Minibinder designs against a YdhG-like domain-containing protein

Target, a YdhG-like domain-containing protein: MKNYAAKTIDEYIAHASKGAQPKLKELRKLIQLTIPEAEESIKWGIPFYMYHGMLGGFSVFKSHISFGLGGPRLSAKLRADLLKKGYETGAKIIQIKFNQKIPTAVIKGILKNQARINKAQKGINK

Starting binder, 66 residues: GEEEEREVLALSDEAFDLMDRILRKTGNADAYYERFIRILTEAGRDDPEEAKRQLEEHIEELRRAA

Predicted complex (target, then binder):
């Protein structure tokens, strides 16, 4: 993507297609509200989130967004549940079409669980 | 098409596994992740068959590094 020249998430979103922009903004807002202390940046050319370690990021494609991409591995049960709801997945990818609802509860759960694990690993001396 | 897109997604499972192994062994898999994500976003945007080919090549490199 020419978006790998983007230096900020605002710029990344602005360069995406108009059809993608609302969904990208919605996902960004969900992540920020879920883990307010997470640091957002561009990593590997995509919007990415750190909180005592990696939480994950998202990328825009021609007809969908992928969430995860460096976050935790999805369990087999979660992937099966998502498939029943119409979401294609990879081991660290949830695909969300521009006309699909963001699977908000699932993404919140993934983020909160990973944030907890990250903090526990960093907080060994506390 | 859709079949190629699903094949790319399935190949990504192996790529993630290999990159996680490299990260555990060496502490750093950034270059491998950057190339992986670039393959998915650039080739997959325009040409799933090319994305598949590039990802297969990347997986061979990952196997050698893991």
């Amino acid at each position: 993507m020419k978006n790998y020249a983007a230096k900020t998430i605002d710029e990344y979103i602005a360069h995406a297609s108009k059809g993608a922009q609302p969904k990208l903004k919605e996902l960004r807002k969900l992540i920020q509200l879920t883990i307010p202390e997470a640091e957002e940046s561009i990593k590997w050319g995509i919007p990415f989130y750190m909180y005592h370690g990696m939480l994950g990021g998202f990328s825009v494609f021609k007809s969908h967004i992928s969430f995860g991409l460096g976050g935790p591995r999805l369990s087999a049960k979660l992937r099966a549940d998502l498939l029943k709801k119409g979401y294609e997945t990879g081991a660290k990818i949830i695909q969300i079409k521009f006309n699909q609802k963001i699977p908000t509860a699932v993404i919140k759960g993934i983020l909160k669980n990973q944030a907890r694990i990250n903090k526990a690993q960093k907080g060994i001396n506390k | 098409g859709e079949e190629e897109e699903r094949e790319v997604l399935a190949l990504s499972d192996e790529a993630f596994d290999l990159m996680d192994r490299i990260l555990r062994k060496t502490g750093n898999a950034d270059a491998y992740y950057e190339r992986f994500i670039r393959i998915l976003t650039e080739a997959g945007r325009d040409d799933p068959e090319e994305a598949k080919r590039q990802l297969e090549e990347h997986i061979e490199e990952l196997r050698r590094a893991a």

The site spanned several target strands and their neighboring loops. The binder's first helix lay along the target's Glu88 to Ile93 stretch, near the basic Arg73 and Arg79, while its second helix faced the target's hydrophobic Trp44, Ile46 and Phe61. All structures and effects described here were predicted and assessed at the interface by computation, not measured. Each design was made from, and compared with, the best one so far, called the parent. Swaps always refer to binder residues.

The first design, Asp20Glu + Glu34Arg + Thr41Lys + Glu42Asp, was more likely to bind than the starting binder, by the model. Lys41 stayed against target Phe61 and added a hydrogen bond to the backbone of target Val60, a plausible benefit of its longer reach. Glu20 kept the salt bridge to target Lys92, Arg34 still rested on target Trp44, and Asp42 gave up a contact with target Tyr4. No single swap could be credited, and all four passed into the new parent.

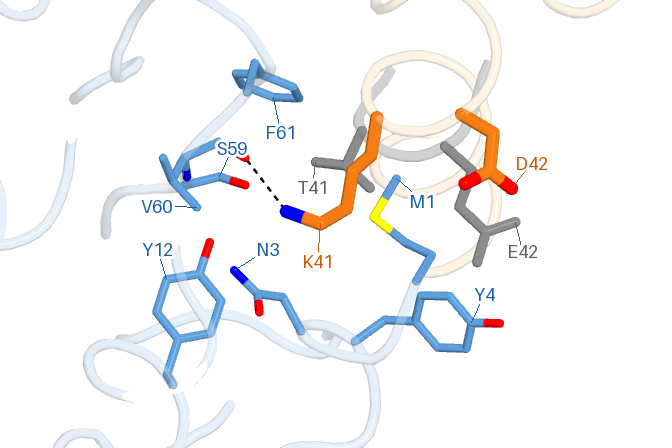
Thr41Lys + Glu42Asp near target Tyr4, Val60 and Phe61, with old side chains gray, new ones orange and target residues blue. The close-ups each come from a single predicted structure, whose polar contacts are dashed; the text follows the consensus of the predictions, so the two can differ.

With Glu5Asn + Ala43Gly, computed binding went up. Glu5 had made no lasting contact, whereas Asn5 hydrogen-bonded to target Gln95, and a neutral amide may also sit more easily near target Glu88. Position 43 stayed off the interface, while binder Ile37 moved from target Trp44 to Leu69. Both swaps were carried forward.

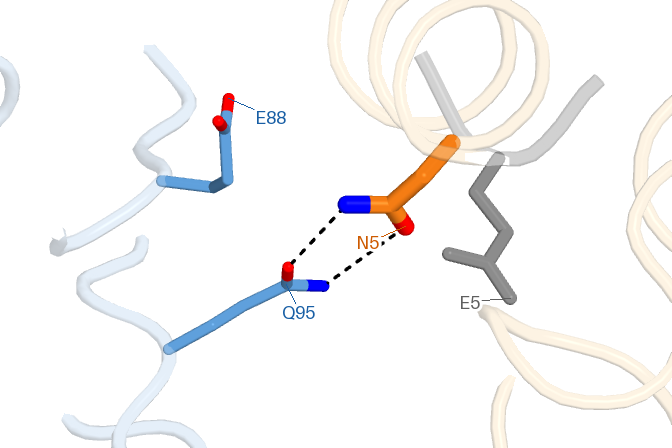
Glu5Asn beside target Glu88 and Gln95.

The calculation disfavored Phe16Ile + Leu40Ile. Phe16 had lain against target Leu69, Lys92 and Ile93, and the smaller isoleucine no longer reached Lys92. Ile40 met target Phe61 as leucine had. The broad ring may have filled its space better, though the swaps were not tested apart. The parent stayed.

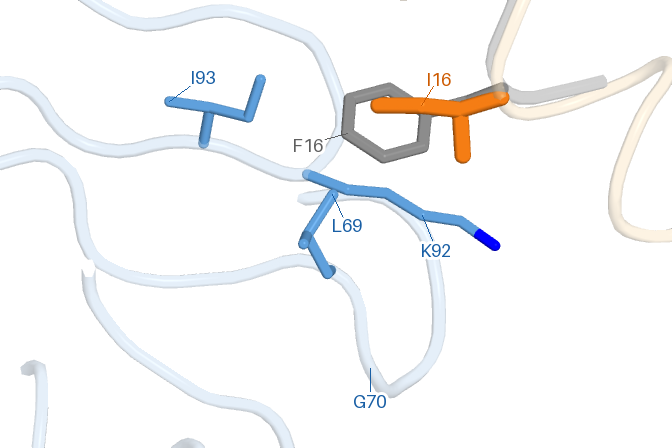
Phe16Ile among target Leu69, Lys92 and Ile93.

Lys41Met + Asp46Phe made binding less likely, by the model. Met41 touched target Asn3, Tyr4 and Phe61 but could not donate the hydrogen bond to Val60. In the binder's loop, Asp46 had leaned on target Lys62 and hydrogen-bonded to Ser63, and phenylalanine did neither. Added nonpolar contact apparently did not repay the lost polar ones.

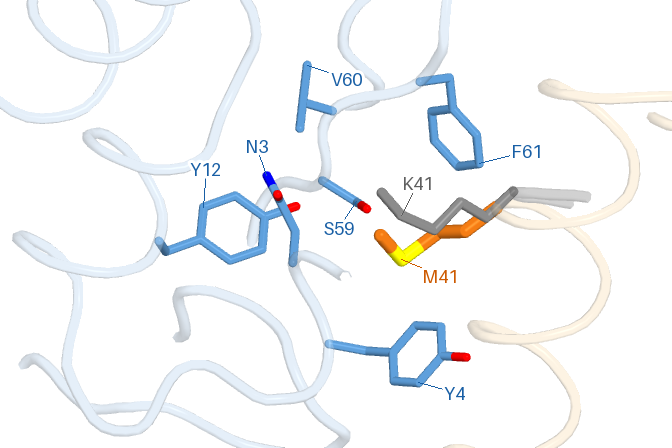
Lys41Met near target Asn3, Tyr4, Val60 and Phe61.

Computed binding went down with Glu2Lys + Phe16Gln. Lys2 removed a like-charge approach to target Glu88, but also the salt bridge to target Lys97. Gln16 lost target Leu69 and only grazed Lys92 and Ile93, as might be expected of a polar side chain on a largely nonpolar patch.

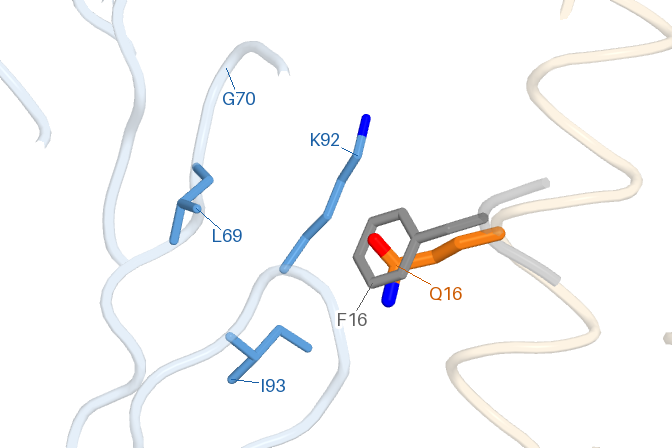
Phe16Gln beside target Leu69, Lys92 and Ile93.

Arg6Val + Leu9Ala + Arg34Glu + Arg45Tyr was strongly disfavored by the calculation. The model could not place this binder reliably, so only the parent's contacts offered clues. Arg6 had paired with target Glu88, and Leu9 had covered target Glu88 to Gly90, Ile93 and Gln95, roles that short nonpolar side chains would struggle to fill. Arg34 on target Trp44 and the hydrogen bond from Arg45 to target Gln95 were also at stake.

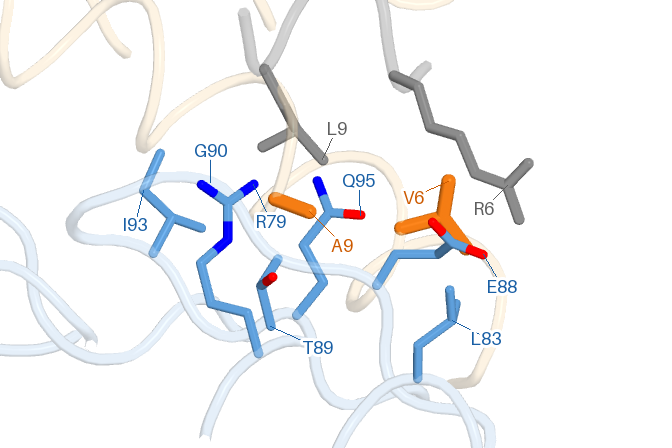
Leu9Ala + Arg6Val, overlaid on the parent's pose near target Glu88, Thr89, Ile93 and Gln95.

Asp13His + Asp17Asn + Asp46Asn was far less likely to bind, by the model, and no dependable placement emerged. In the parent, Asp13 had formed a salt bridge with target Arg79 and a hydrogen bond to the backbone of Ala91, while Asp17 paired with target Arg73. Asparagine keeps roughly the shape of aspartate without its charge, so the loss of three acids facing basic target residues was a likely cause.

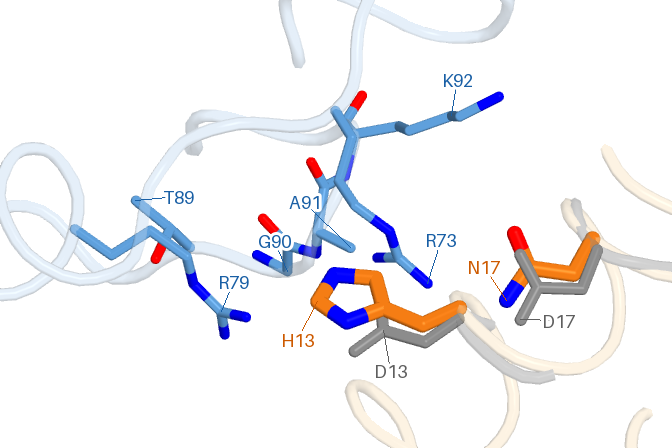
Asp13His + Asp17Asn, overlaid on the parent's pose near target Arg73, Arg79 and Ala91.

For Leu9Phe + Asp13Asn + Glu20His + Arg34Ala, computed binding fell sharply. The binder's position was again uncertain. The swaps took away the acids that had paired with target Arg79 and Lys92, trimmed the side chain lying on target Trp44, and put a rigid ring where Leu9 had fitted. Any of these could have contributed.

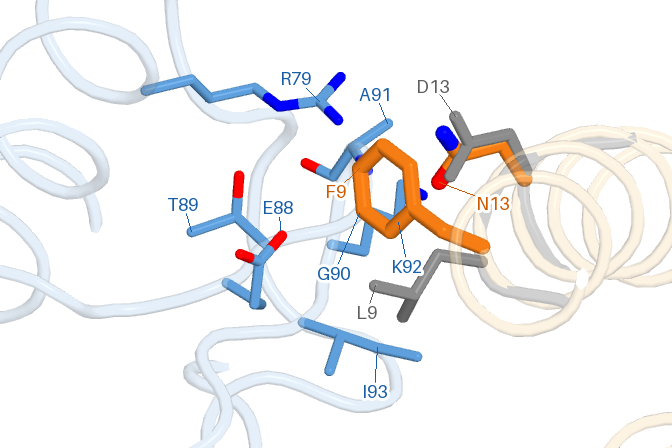
Leu9Phe + Asp13Asn, overlaid on the parent's pose near target Arg79, Gly90 and Ile93.

Arg34Lys + Phe36Leu + Arg38His + Asp46Leu came out less likely to bind in the model. Lys34 preserved the contact with target Trp44, but the other new side chains made no lasting contact. That cost Phe36's light touch on target Leu69, Arg38's contact with target Tyr4, and Asp46's hold on target Lys62 and Ser63.

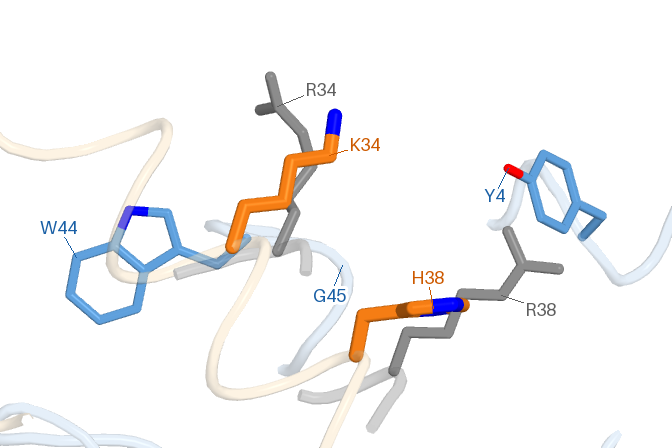
Arg34Lys + Arg38His near target Tyr4, Trp44 and Gly45.

Tyr33Ile + Arg34His lowered computed binding. Both positions touched target Trp44 before and after, so their own contacts did not explain the result. Nearby, binder Asp30 lost its salt bridge to target Lys43 and binder Ile37 left target Leu69, suggesting that the second helix sat a little differently.

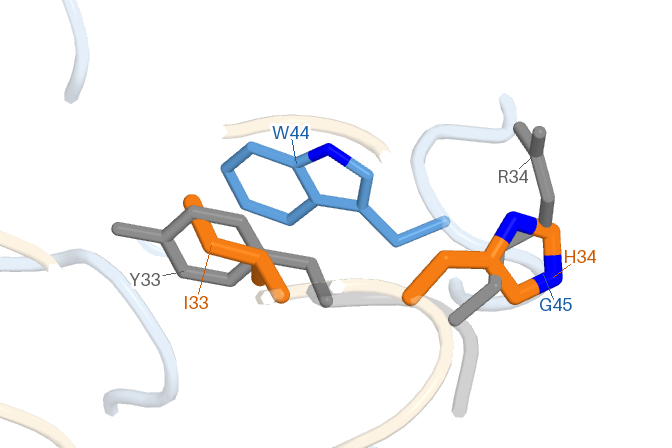
Arg34His + Tyr33Ile beside target Trp44 and Gly45.

Phe16Tyr + Asp46Ser was disfavored by the calculation. Tyr16 kept target Lys92 but lost Leu69 and Ile93, and binder Leu9 also came away from Ile93. The added hydroxyl may have been awkward on this nonpolar surface. Ser46 still touched target Lys62 but made no hydrogen bond to Ser63.

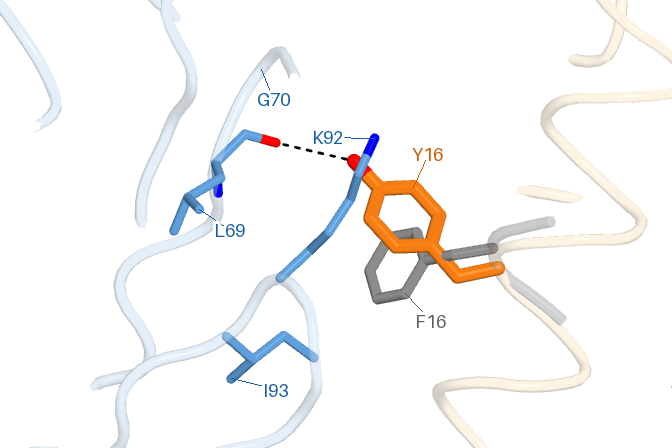
Phe16Tyr near target Leu69, Lys92 and Ile93.

The model rated Asp17Val + Leu23Ile + Ile37Lys + Asp46Arg much less likely to bind, and found no trustworthy arrangement for it. Ile37 had nestled against target Ile46 and Leu69, where a charged lysine would probably be costly. Val17 could not pair with target Arg73, and Arg46 brought positive charge toward target Lys62. Leu23 had only brushed target Met54.

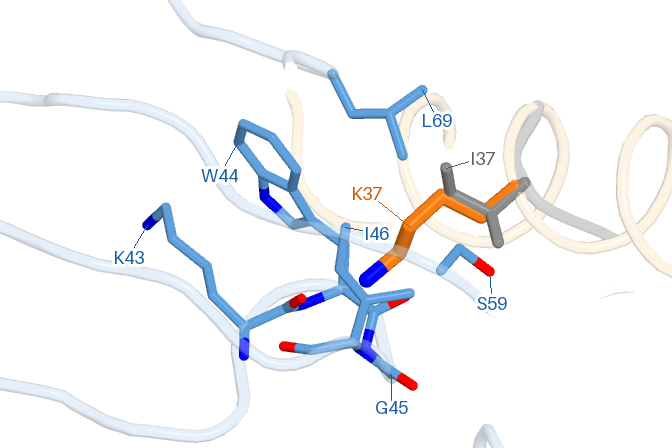
Ile37Lys, overlaid on the parent's pose near target Trp44, Ile46 and Leu69.

Arg6Val + Asp13Trp + Leu40Met sent computed binding steeply down, leaving the geometry of the complex unresolved. The first two swaps removed the charges that had paired with target Glu88 and Arg79, and tryptophan may also have been too bulky beside target Gly90 and Ala91. What Met40 did in place of the leucine on target Phe61 could not be judged.

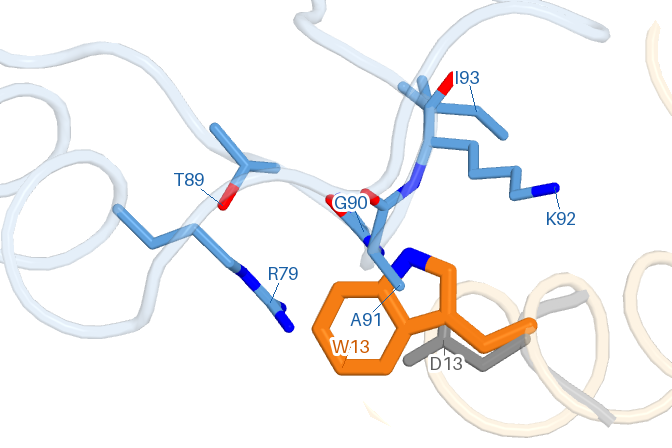
Asp13Trp, overlaid on the parent's pose near target Arg79, Gly90 and Ala91.

The calculation heavily disfavored Leu9Phe + Ser12Gln + Asp46Pro, and gave no reliable structure. Leu9 had fitted against the target's Glu88 to Gly90 loop and Ser12 had just reached target Ile93, so enlarging both may have crowded the first helix. Proline also removed the side chain that had hydrogen-bonded to target Ser63.

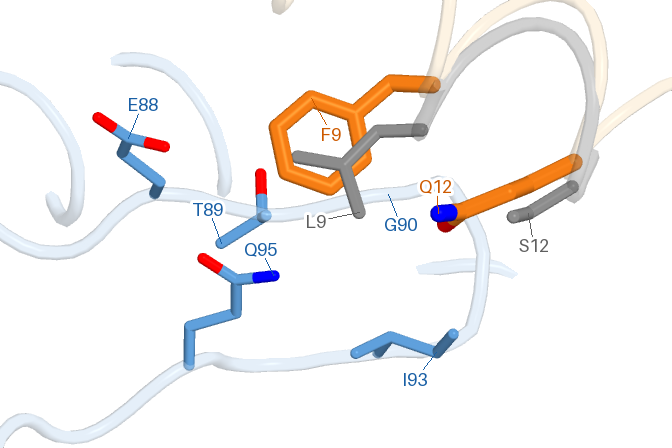
Leu9Phe + Ser12Gln near target Thr89, Gly90, Ile93 and Gln95.

With Glu20Phe + Leu23Val + Lys41Tyr, binding became far less likely, by the model. The binder shifted, and none of the new side chains kept a lasting contact. Gone were the salt bridge to target Lys92, the touch on Met54, and Lys41's contacts with target Val60 and Phe61. Binder Phe16 and Ile37 also left target Leu69, and Arg34 left target Trp44. The lost polar links may have helped hold the helices in place.

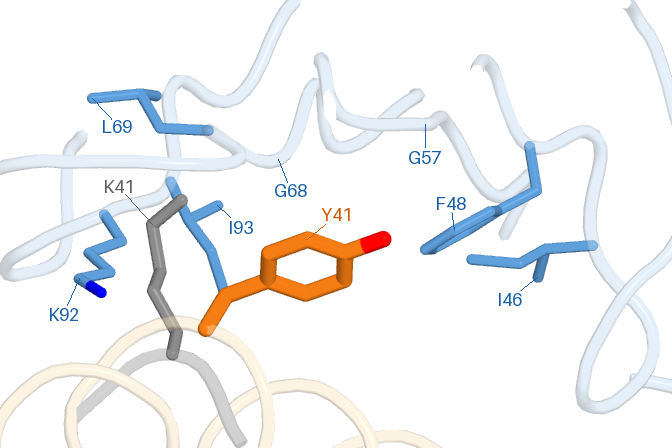
Lys41Tyr, with the parent overlaid on the new pose, near target Ile46, Phe48, Leu69 and Ile93.

Ser12Ala + Ile39Val + His58Lys was favored by the calculation and became the parent. The swaps' own contacts did not explain this, since Ala12 grazed target Ile93 as serine had and positions 39 and 58 stayed off the interface. The binder did shift, however. Its Glu20 added a salt bridge to target Arg73, and its Tyr32 settled on target Met54 and hydrogen-bonded to Lys92. These gains apparently outweighed Phe16 leaving target Leu69 and Asp30 losing target Lys43 and Trp44.

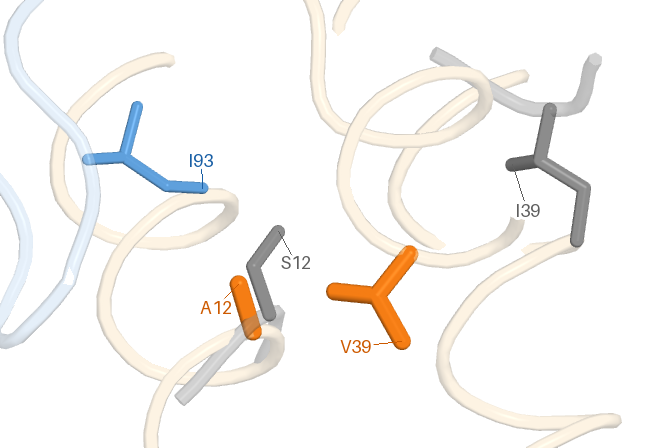
Ser12Ala + Ile39Val, shown with target Ile93.

That design was the best overall, with a confidently modelled interface and computed binding far above the start. It carried Glu5Asn + Ser12Ala + Asp20Glu + Glu34Arg + Ile39Val + Thr41Lys + Glu42Asp + Ala43Gly + His58Lys.

Final binder: GEEENREVLALADEAFDLMERILRKTGNADAYYRRFIRVLKDGGRDDPEEAKRQLEEKIEELRRAA

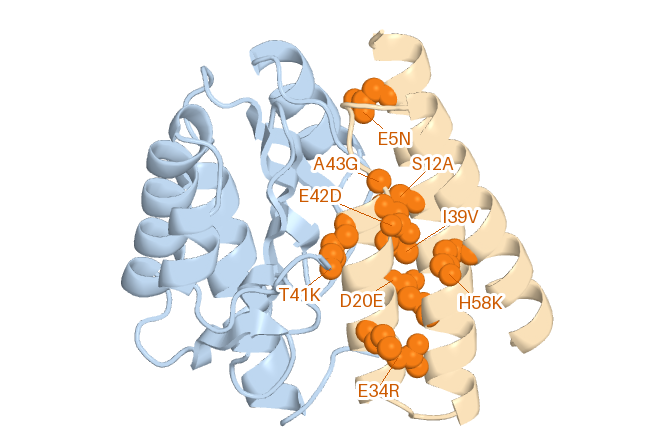
The whole final complex, with the target pale blue, the binder pale orange and side chains that differ from the start as orange spheres.

Because swaps always came in groups, the preferences at single positions remain inferences. On the first helix, the predictions favored acids at 13, 17 and 20 facing target Arg79, Arg73 and Lys92, with Arg6 opposite target Glu88 and Asn5 reaching target Gln95. Between these polar links they favored leucine at 9, a small residue at 12 and phenylalanine at 16, all around target Ile93.

On the second helix, the favored design offered a broad hydrophobic face. Tyr32, Tyr33 and Phe36 gathered around target Met54, Ile37 met target Trp44, Ile46 and Phe48, and Leu40 lay on the strands at target Phe58, Ser66 and Ile93. Arg34 rested on target Trp44, and Lys41 now hydrogen-bonded to that residue's backbone. In the following loop, Arg45 bonded to target Gln95 and Asp46 held target Lys62 and Ser63.

The predictions argued against removing the first helix's acids or Arg6, resizing Leu9, placing a charge at 37, or making position 41 nonpolar or aromatic. Every design that replaced Phe16 or Asp46 was also disfavored, even with substitutes as close as tyrosine and asparagine.